# Mutating a minibinder against FlgE

The target is the bacterial flagellar protein FlgE, possibly just one domain of it.

Target sequence: MSDLSILGTAQAGMQTGLNGLKRNALNLASKDAMQSQGAPVEDLVEMKMNQYQVLASGKVIEAVDEILGSLLDEKI

Starting design: MSEFEKNRALNVSILLEQMSGLSDLKAVLEEKLEKYEAKAEETGNTDPEILEQIAIHRKHIKRIDELLDLNAAIINS

Backbone model:
Amino acid sequence: MSDLSILGTAQAGMQTGLNGLKRNALNLASKDAMQSQGAPVEDLVEMKMNQYQVLASGKVIEAVDEILGSLLDEKI
Amino acid sequence: MSEFEKNRALNVSILLEQMSGLSDLKAVLEEKLEKYEAKAEETGNTDPEILEQIAIHRKHIKRIDELLDLNAAIINS
Repeated sequence: MSDLSILGTAQAGMQTGLNGLKRNALNLASKDAMQSQGAPVEDLVEMKMNQYQVLASGKVIEAVDEILGSLLDEKI
Repeated sequence: MSEFEKNRALNVSILLEQMSGLSDLKAVLEEKLEKYEAKAEETGNTDPEILEQIAIHRKHIKRIDELLDLNAAIINS
């Protein structure tokens, strides 16, 4: 995973979070089909963390886009 | 270490890496802001284009601080 630029790290965070959400959904579907013997608490907590990862990464991308646009419009 | 703990460690690592990049960008903006503030003082704070850039840079720095707080809050959740 690259840390060479803030946009790159935000895109990696978005991808990592989305991949995690996909894994969480597949795990929950699998446990449901096998009549899970316990609450899927760890999967639900992990899903919430992955959702926050996507949220934070998206906000960073929005901010960087706005900042770069503002700098490109700079007259000085 | 459980699978849950490994995944949390990965997410925390990425959030910290984002904070490092945000801090670097903030430092660049702070340096630019300092130069604009000095230039505004040299011209008696009357150049509207310079004053606008000061306001824009302060807004961006505040936005970055908010994102740093968000990432920290997620890490501590």

The 77-residue binder lays two helices against a largely helical target. Its first helix runs from the target's Glu42 and Val45, past Gln53, to Glu74. Its second returns along the target's Ser70, Ile67, Val60 and Ala56 to Tyr52. All structures and outcomes here are computed predictions, plausible but never checked by experiment.

Each candidate is made from the working design, the best so far, and compared with it.

## Candidate 1

Problem: Does p.Leu67Phe make a better or a worse predicted binder?

Solution: A far worse one, and it is dropped. The binder's Leu67 packs against the target's Lys59 and Val60. With phenylalanine, no reliable bound arrangement emerges, which suggests that the rigid ring is too bulky here.

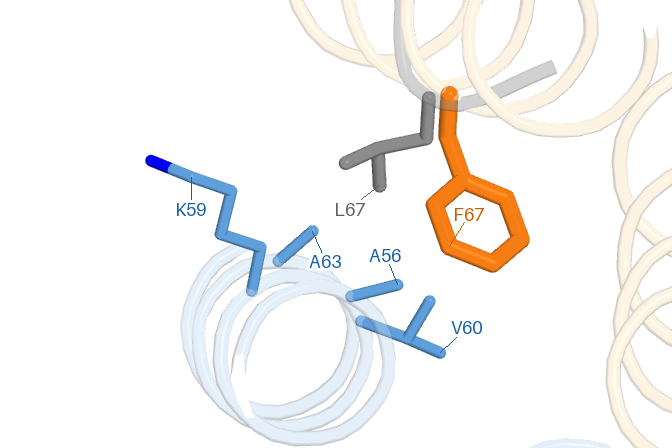
p.Leu67Phe laid onto the earlier pose near target Lys59 and Val60, with the old side chain gray, the new one orange and target residues blue. In every panel, a dashed line is a polar contact in that particular model; only those that persist from model to model count as bonds in the text.

## Candidate 2

Problem: True or false: p.Leu10Ile boosts predicted affinity.

Solution: False; predicted affinity stays level, and leucine remains. The binder's Leu10 rests on the target's Thr16, which isoleucine only grazes, while binder Phe4 gains contact with target Glu46. Close packing at position 10 seems to matter little.

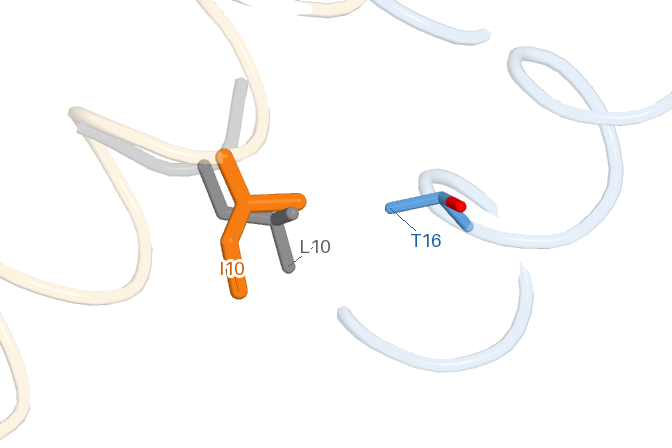
p.Leu10Ile beside target Thr16.

## Candidate 3

Problem: Is the p.Leu70Phe variant expected to bind more tightly than the working design?

Solution: Yes, tighter binding is expected, and it becomes the working design. The binder's Leu70 covers the target's Ala56 and Lys59; phenylalanine keeps both and reaches Leu55. The ring probably buries more hydrophobic surface, outweighing lost packing between binder Gln53 and target Glu74.

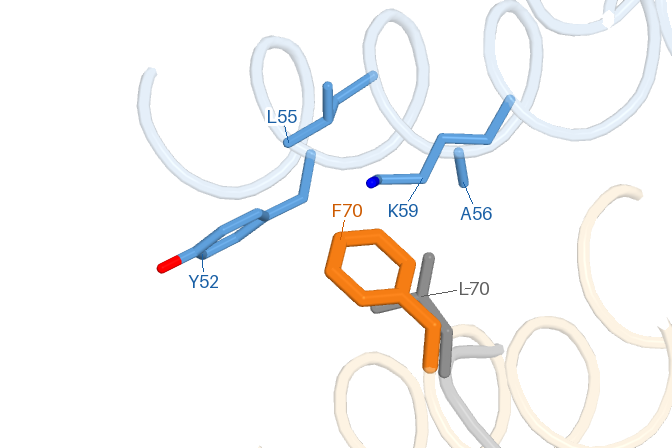
p.Leu70Phe with target Tyr52, Leu55, Ala56 and Lys59.

## Candidate 4

Problem: Predict the consequence of p.Val12Leu/p.Leu15Gly for target engagement.

Solution: Engagement is predicted to be much weaker, so both mutations are discarded. The binder's Val12 brushes target Met49 and its Leu15 packs on target Gln53; neither replacement holds a steady contact. Binder Asn11, Ile14 and Leu67 also lose packing. Glycine removes a side chain and tends to destabilize helices, making it the likelier culprit, though the mutations are not separated.

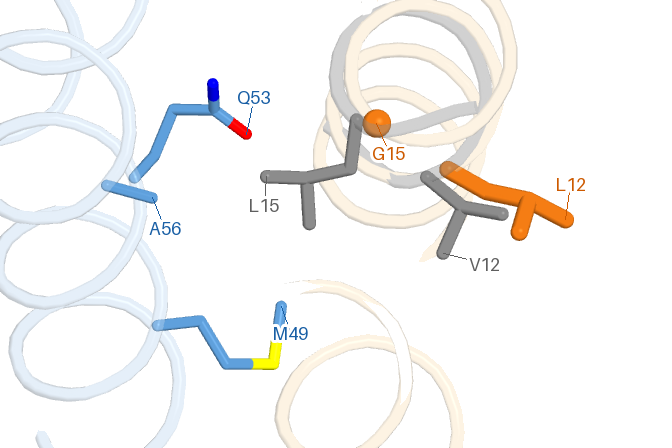
p.Val12Leu/p.Leu15Gly near target Met49, Gln53 and Ala56.

## Candidate 5

Problem: Suppose p.Glu3Arg/p.Gln53Glu is introduced. What happens to modelled binding?

Solution: Modelled binding increases, and both mutations join the working design. The binder's Glu3 hardly reaches target Arg23, whereas Arg3 forms salt bridges with target Asp43 and Glu46, despite lying near the positive Arg23. Binder residue 53, formerly just brushing target Glu74, now packs on target Ile76 but brings a negative charge near Glu74. The salt bridges plausibly explain the gain, but neither mutation is tested alone.

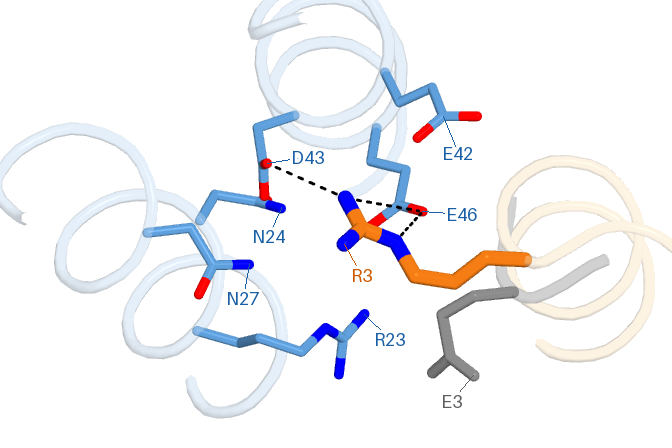
p.Glu3Arg among target Arg23, Glu42, Asp43 and Glu46.

## Candidate 6

Problem: Does p.Phe4Ala turn the working design into a better or a worse predicted binder?

Solution: A better one, and it is carried forward. Alanine keeps the packing that binder Phe4 has on target Val45, and its backbone hydrogen-bonds to target Glu42. Binder Arg8 gains contact with target Met49, while binder Ile14 loses target Gly13. The small, helix-favoring residue may let this end settle closer.

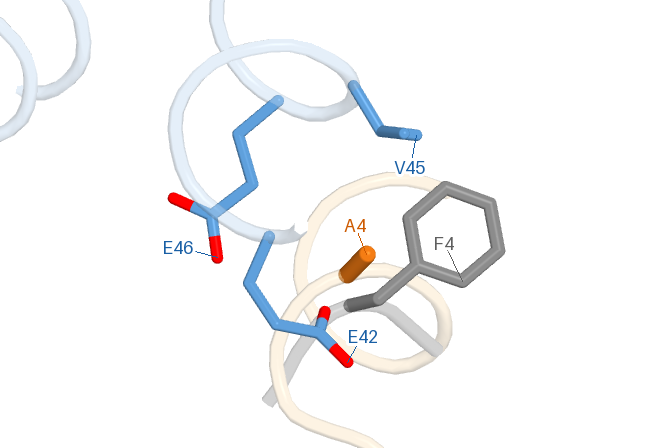
p.Phe4Ala with target Glu42, Val45 and Glu46.

## Candidate 7

Problem: True or false: p.Leu15Gln/p.Arg63Thr raises predicted affinity.

Solution: False; predicted affinity goes down, and neither is kept. Binder Gln15 trades leucine's packing on target Gln53 for glancing contacts with Met49, Tyr52 and Gln53. Replacing binder Arg63 removes a positive charge near target Lys59, but threonine scarcely reaches target Ala63. Any electrostatic relief apparently fails to offset the looser fit.

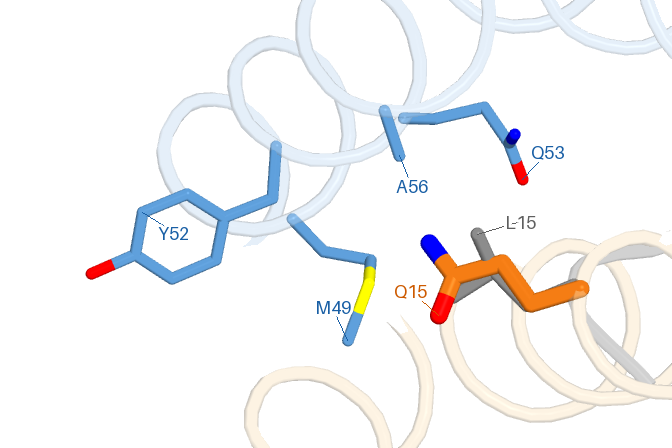
p.Leu15Gln with target Met49, Tyr52, Gln53 and Ala56.

## Candidate 8

Problem: Is the p.Leu15Gln/p.Leu67Ile variant expected to hold the target more tightly?

Solution: No; expected binding is weaker, and the pair is set aside. Binder Ile67 preserves leucine's contacts with target Lys59 and Val60, but binder Gln15 again only skims target Gln53 and Met49. A new hydrogen bond from binder Gln18 to the target's Thr9 backbone does not rescue it. Suspicion falls on position 15, although isoleucine is not cleared.

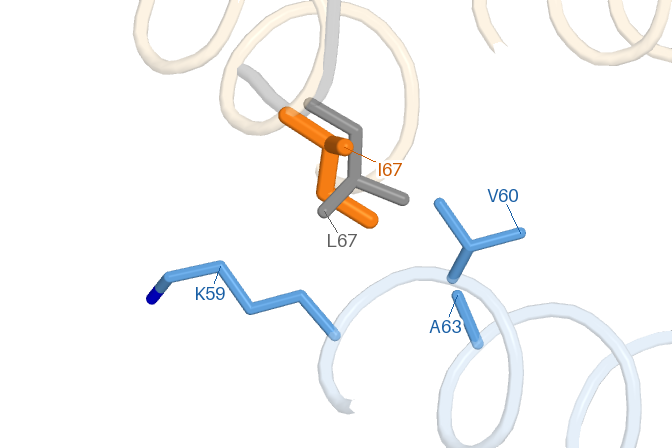
p.Leu67Ile with target Lys59, Val60 and Ala63.

## Candidate 9

Problem: What does p.Leu15Thr do to predicted target engagement?

Solution: Predicted engagement weakens, so leucine stays. Binder Thr15 hydrogen-bonds to target Gln53 where leucine packs against it. This single mutation isolates the position: a polar bond seemingly cannot replace leucine's larger nonpolar surface and stronger helix preference.

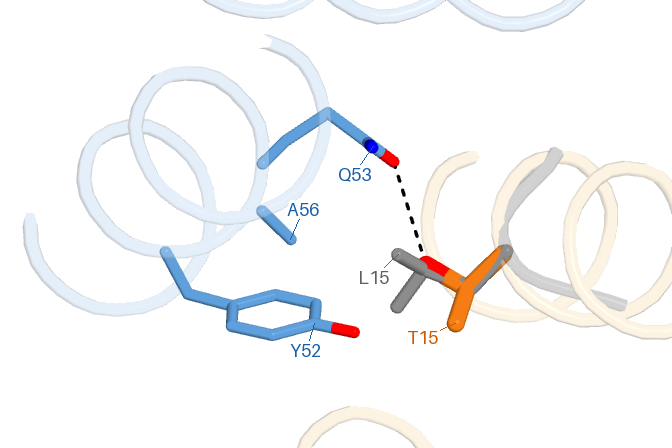
p.Leu15Thr with target Tyr52, Gln53 and Ala56.

## Candidate 10

Problem: With p.His60Tyr introduced, what happens to modelled binding?

Solution: Modelled binding falls sharply, and histidine is retained. The binder's His60 sits against target Glu66, Ile67 and Ser70, hydrogen-bonding to the serine. With tyrosine, the complex cannot be placed with confidence, perhaps because the longer side chain has no room.

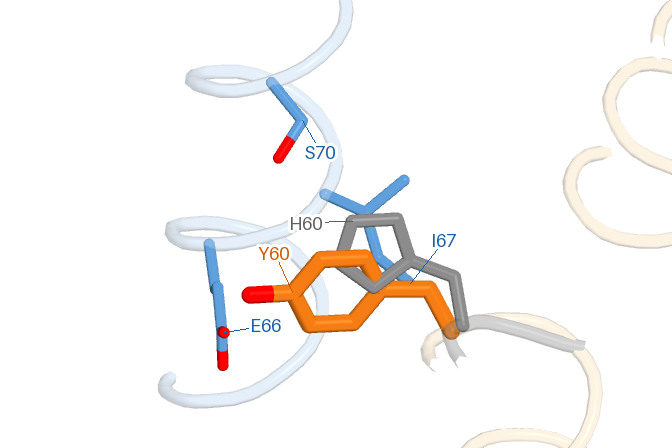
p.His60Tyr laid onto the earlier pose beside target Glu66, Ile67 and Ser70.

## Candidate 11

Problem: Is the binder predicted to be better or worse with p.Glu49Gln/p.Lys59His?

Solution: Neither; it stays comparable, and the working design stands. Binder residue 49 shifts its faint contact from target Lys75 to Ile76. Binder His59 gives up lysine's salt bridge to target Glu66, while binder Arg63 leaves target Lys59 and packs on Ala63. The bridge may be dispensable, or these changes may cancel.

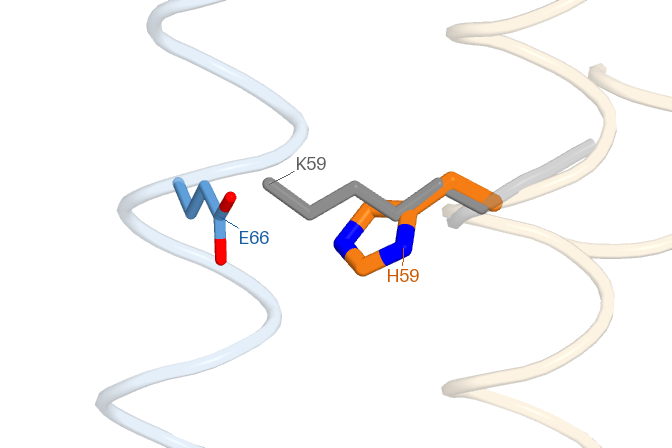
p.Lys59His beside target Glu66.

## Candidate 12

Problem: True or false: p.Leu29Ile/p.Ile50Ala improves predicted affinity.

Solution: False; predicted affinity holds steady, and neither is adopted. Binder residue 29 loosens its packing on target Ile67, and residue 50 loses target Ile76. Binder His60 also loses target Glu66, but binder His57 gains a hydrogen bond to target Glu74, possibly compensating.

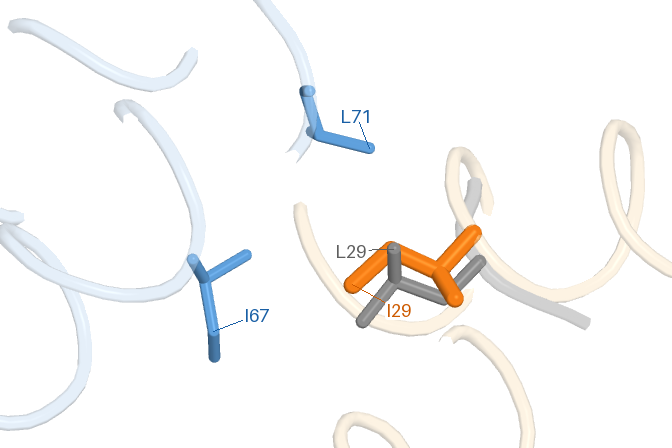
p.Leu29Ile with target Ile67 and Leu71.

## Candidate 13

Problem: Is the p.Leu10Ile/p.Ile56Val variant expected to bind more tightly?

Solution: No, expected binding is essentially unchanged, so nothing carries forward. Binder Ile10 again has less contact with target Thr16 than leucine does, and binder residue 56 only brushes target Ser70 before and after. Both positions appear to tolerate conservative swaps.

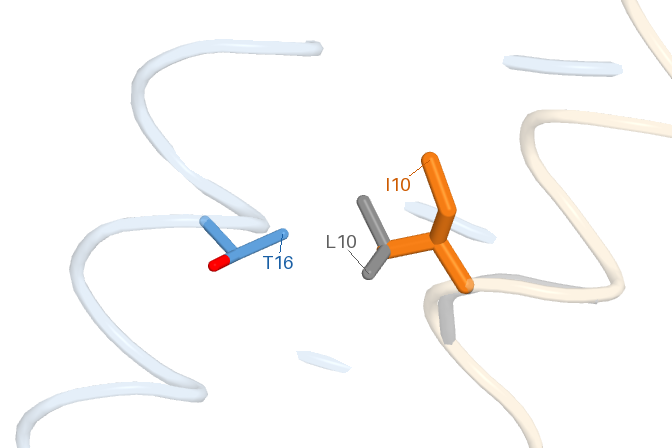
p.Leu10Ile next to target Thr16.

## Candidate 14

Problem: Predict how p.Ile50Leu affects target engagement.

Solution: Probably no change in predicted engagement, and isoleucine stays. Leucine makes lighter contact with target Ile76, while binder Gln18 gains a hydrogen bond to target Gln53 and binder Glu53 packs on target Glu74. Ile76 lies in the target's terminal loop, which may demand little precision.

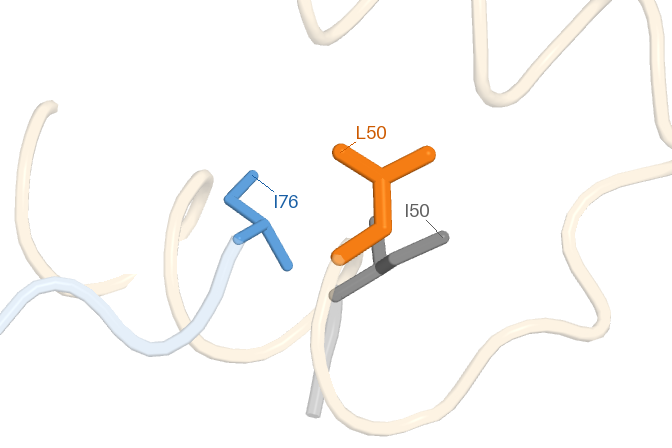
p.Ile50Leu beside target Ile76.

## Candidate 15

Problem: Suppose p.His60Asn is introduced. What happens to modelled binding?

Solution: Modelled binding stays put, and histidine remains. Asparagine keeps the packing on target Ile67 but loses Glu66 and Ser70, hydrogen bond included; binder Glu53 gains contact with target Glu74. That bond thus looks dispensable, supporting size as the explanation for tyrosine's result.

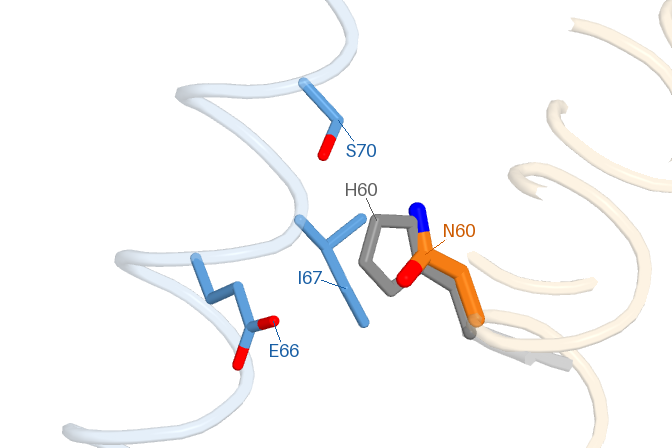
p.His60Asn with target Glu66, Ile67 and Ser70.

## Candidate 16

Problem: Does p.Ile56Asn give a better or a worse predicted binder?

Solution: Neither; it is comparable and is not kept. Both side chains only graze target Ser70, which may explain why polarity matters little. Binder Arg3, Lys32 and His60 lose some packing and binder Glu53 gains some, with no evident net effect.

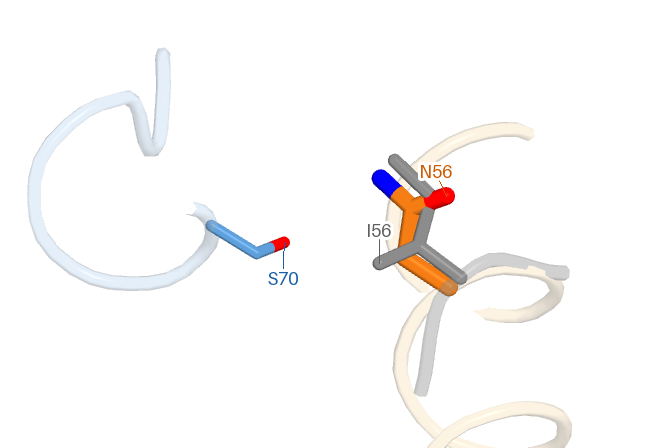
p.Ile56Asn beside target Ser70.

## Candidate 17

Problem: True or false: p.Ile14Thr/p.Leu15Thr boosts predicted affinity.

Solution: False; predicted affinity drops steeply, and both are discarded. Binder residue 14 keeps target Gln53 but loses Thr16, and residue 15 now hardly meets Gln53. Binder Ala4 and Arg8 also lose their contacts with target Glu42, Val45 and Met49, as though the helix end lifts away. The decline looks larger than with p.Leu15Thr alone, suggesting that Ile14 contributes too.

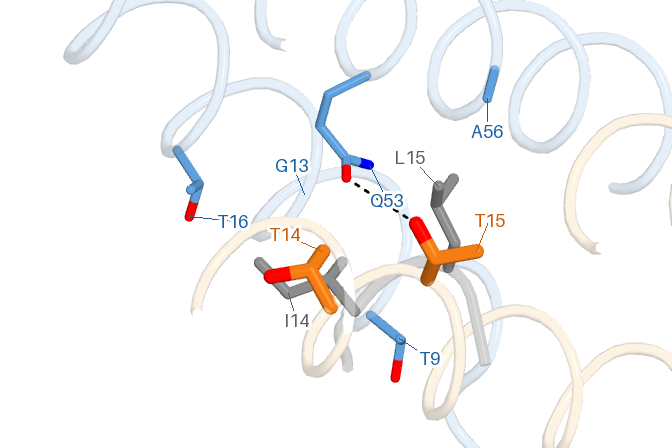
p.Ile14Thr/p.Leu15Thr with target Thr9, Gly13, Thr16, Gln53 and Ala56.

## Candidate 18

Problem: Is the p.Tyr36Phe/p.Asn71His variant expected to bind more tightly?

Solution: No, expected binding is much the same, and the working design stands. Binder Phe36 keeps tyrosine's packing on target Glu74 and Ile76 but lacks the hydroxyl that bonds to Glu74. Binder His71 packs on target Ala56, which asparagine only brushes, and binder Gln18 bonds to the target's Thr9 backbone. Small gains may balance a small loss.

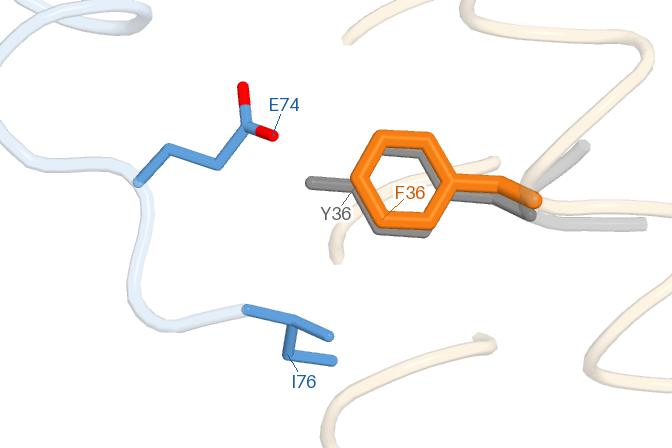
p.Tyr36Phe with target Glu74 and Ile76.

## The final design and what FlgE wants

The best design is candidate 6, carrying p.Glu3Arg/p.Phe4Ala/p.Gln53Glu/p.Leu70Phe. It is predicted to bind far better than the starting design, with a confidently modelled interface.

Final design: MSRAEKNRALNVSILLEQMSGLSDLKAVLEEKLEKYEAKAEETGNTDPEILEEIAIHRKHIKRIDELLDFNAAIINS

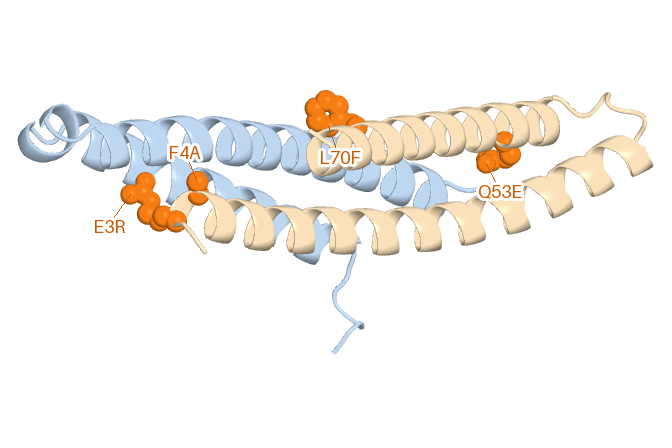
The final complex, with the target pale blue, the binder pale orange and side chains that differ from the start as orange spheres.

On the binder's first helix, the predictions favor sizeable aliphatic residues at 14 and 15, against target Thr16 and Gln53. They also favor a small residue at 4, beside target Val45, and probably arginine at 3, facing target Asp43 and Glu46, though it arrives together with binder Glu53.

On the second helix, they favor phenylalanine at 70, over target Leu55 and Ala56, leucine at 67, against target Lys59 and Val60, and a compact residue such as histidine or asparagine at 60. Binder Leu22, Leu25, Ile64 and Ile74 add hydrophobic contacts, and Asn7, Asn11 and Gln18 add hydrogen bonds, but none is tested by mutation. Binder positions 10, 50 and 56 look tolerant.

The predictions argue against glycine or polar residues at binder position 15, especially with threonine at 14, and against large aromatics at 60 or 67. Extra bulk appears to pay only where the target offers both room and nonpolar surface.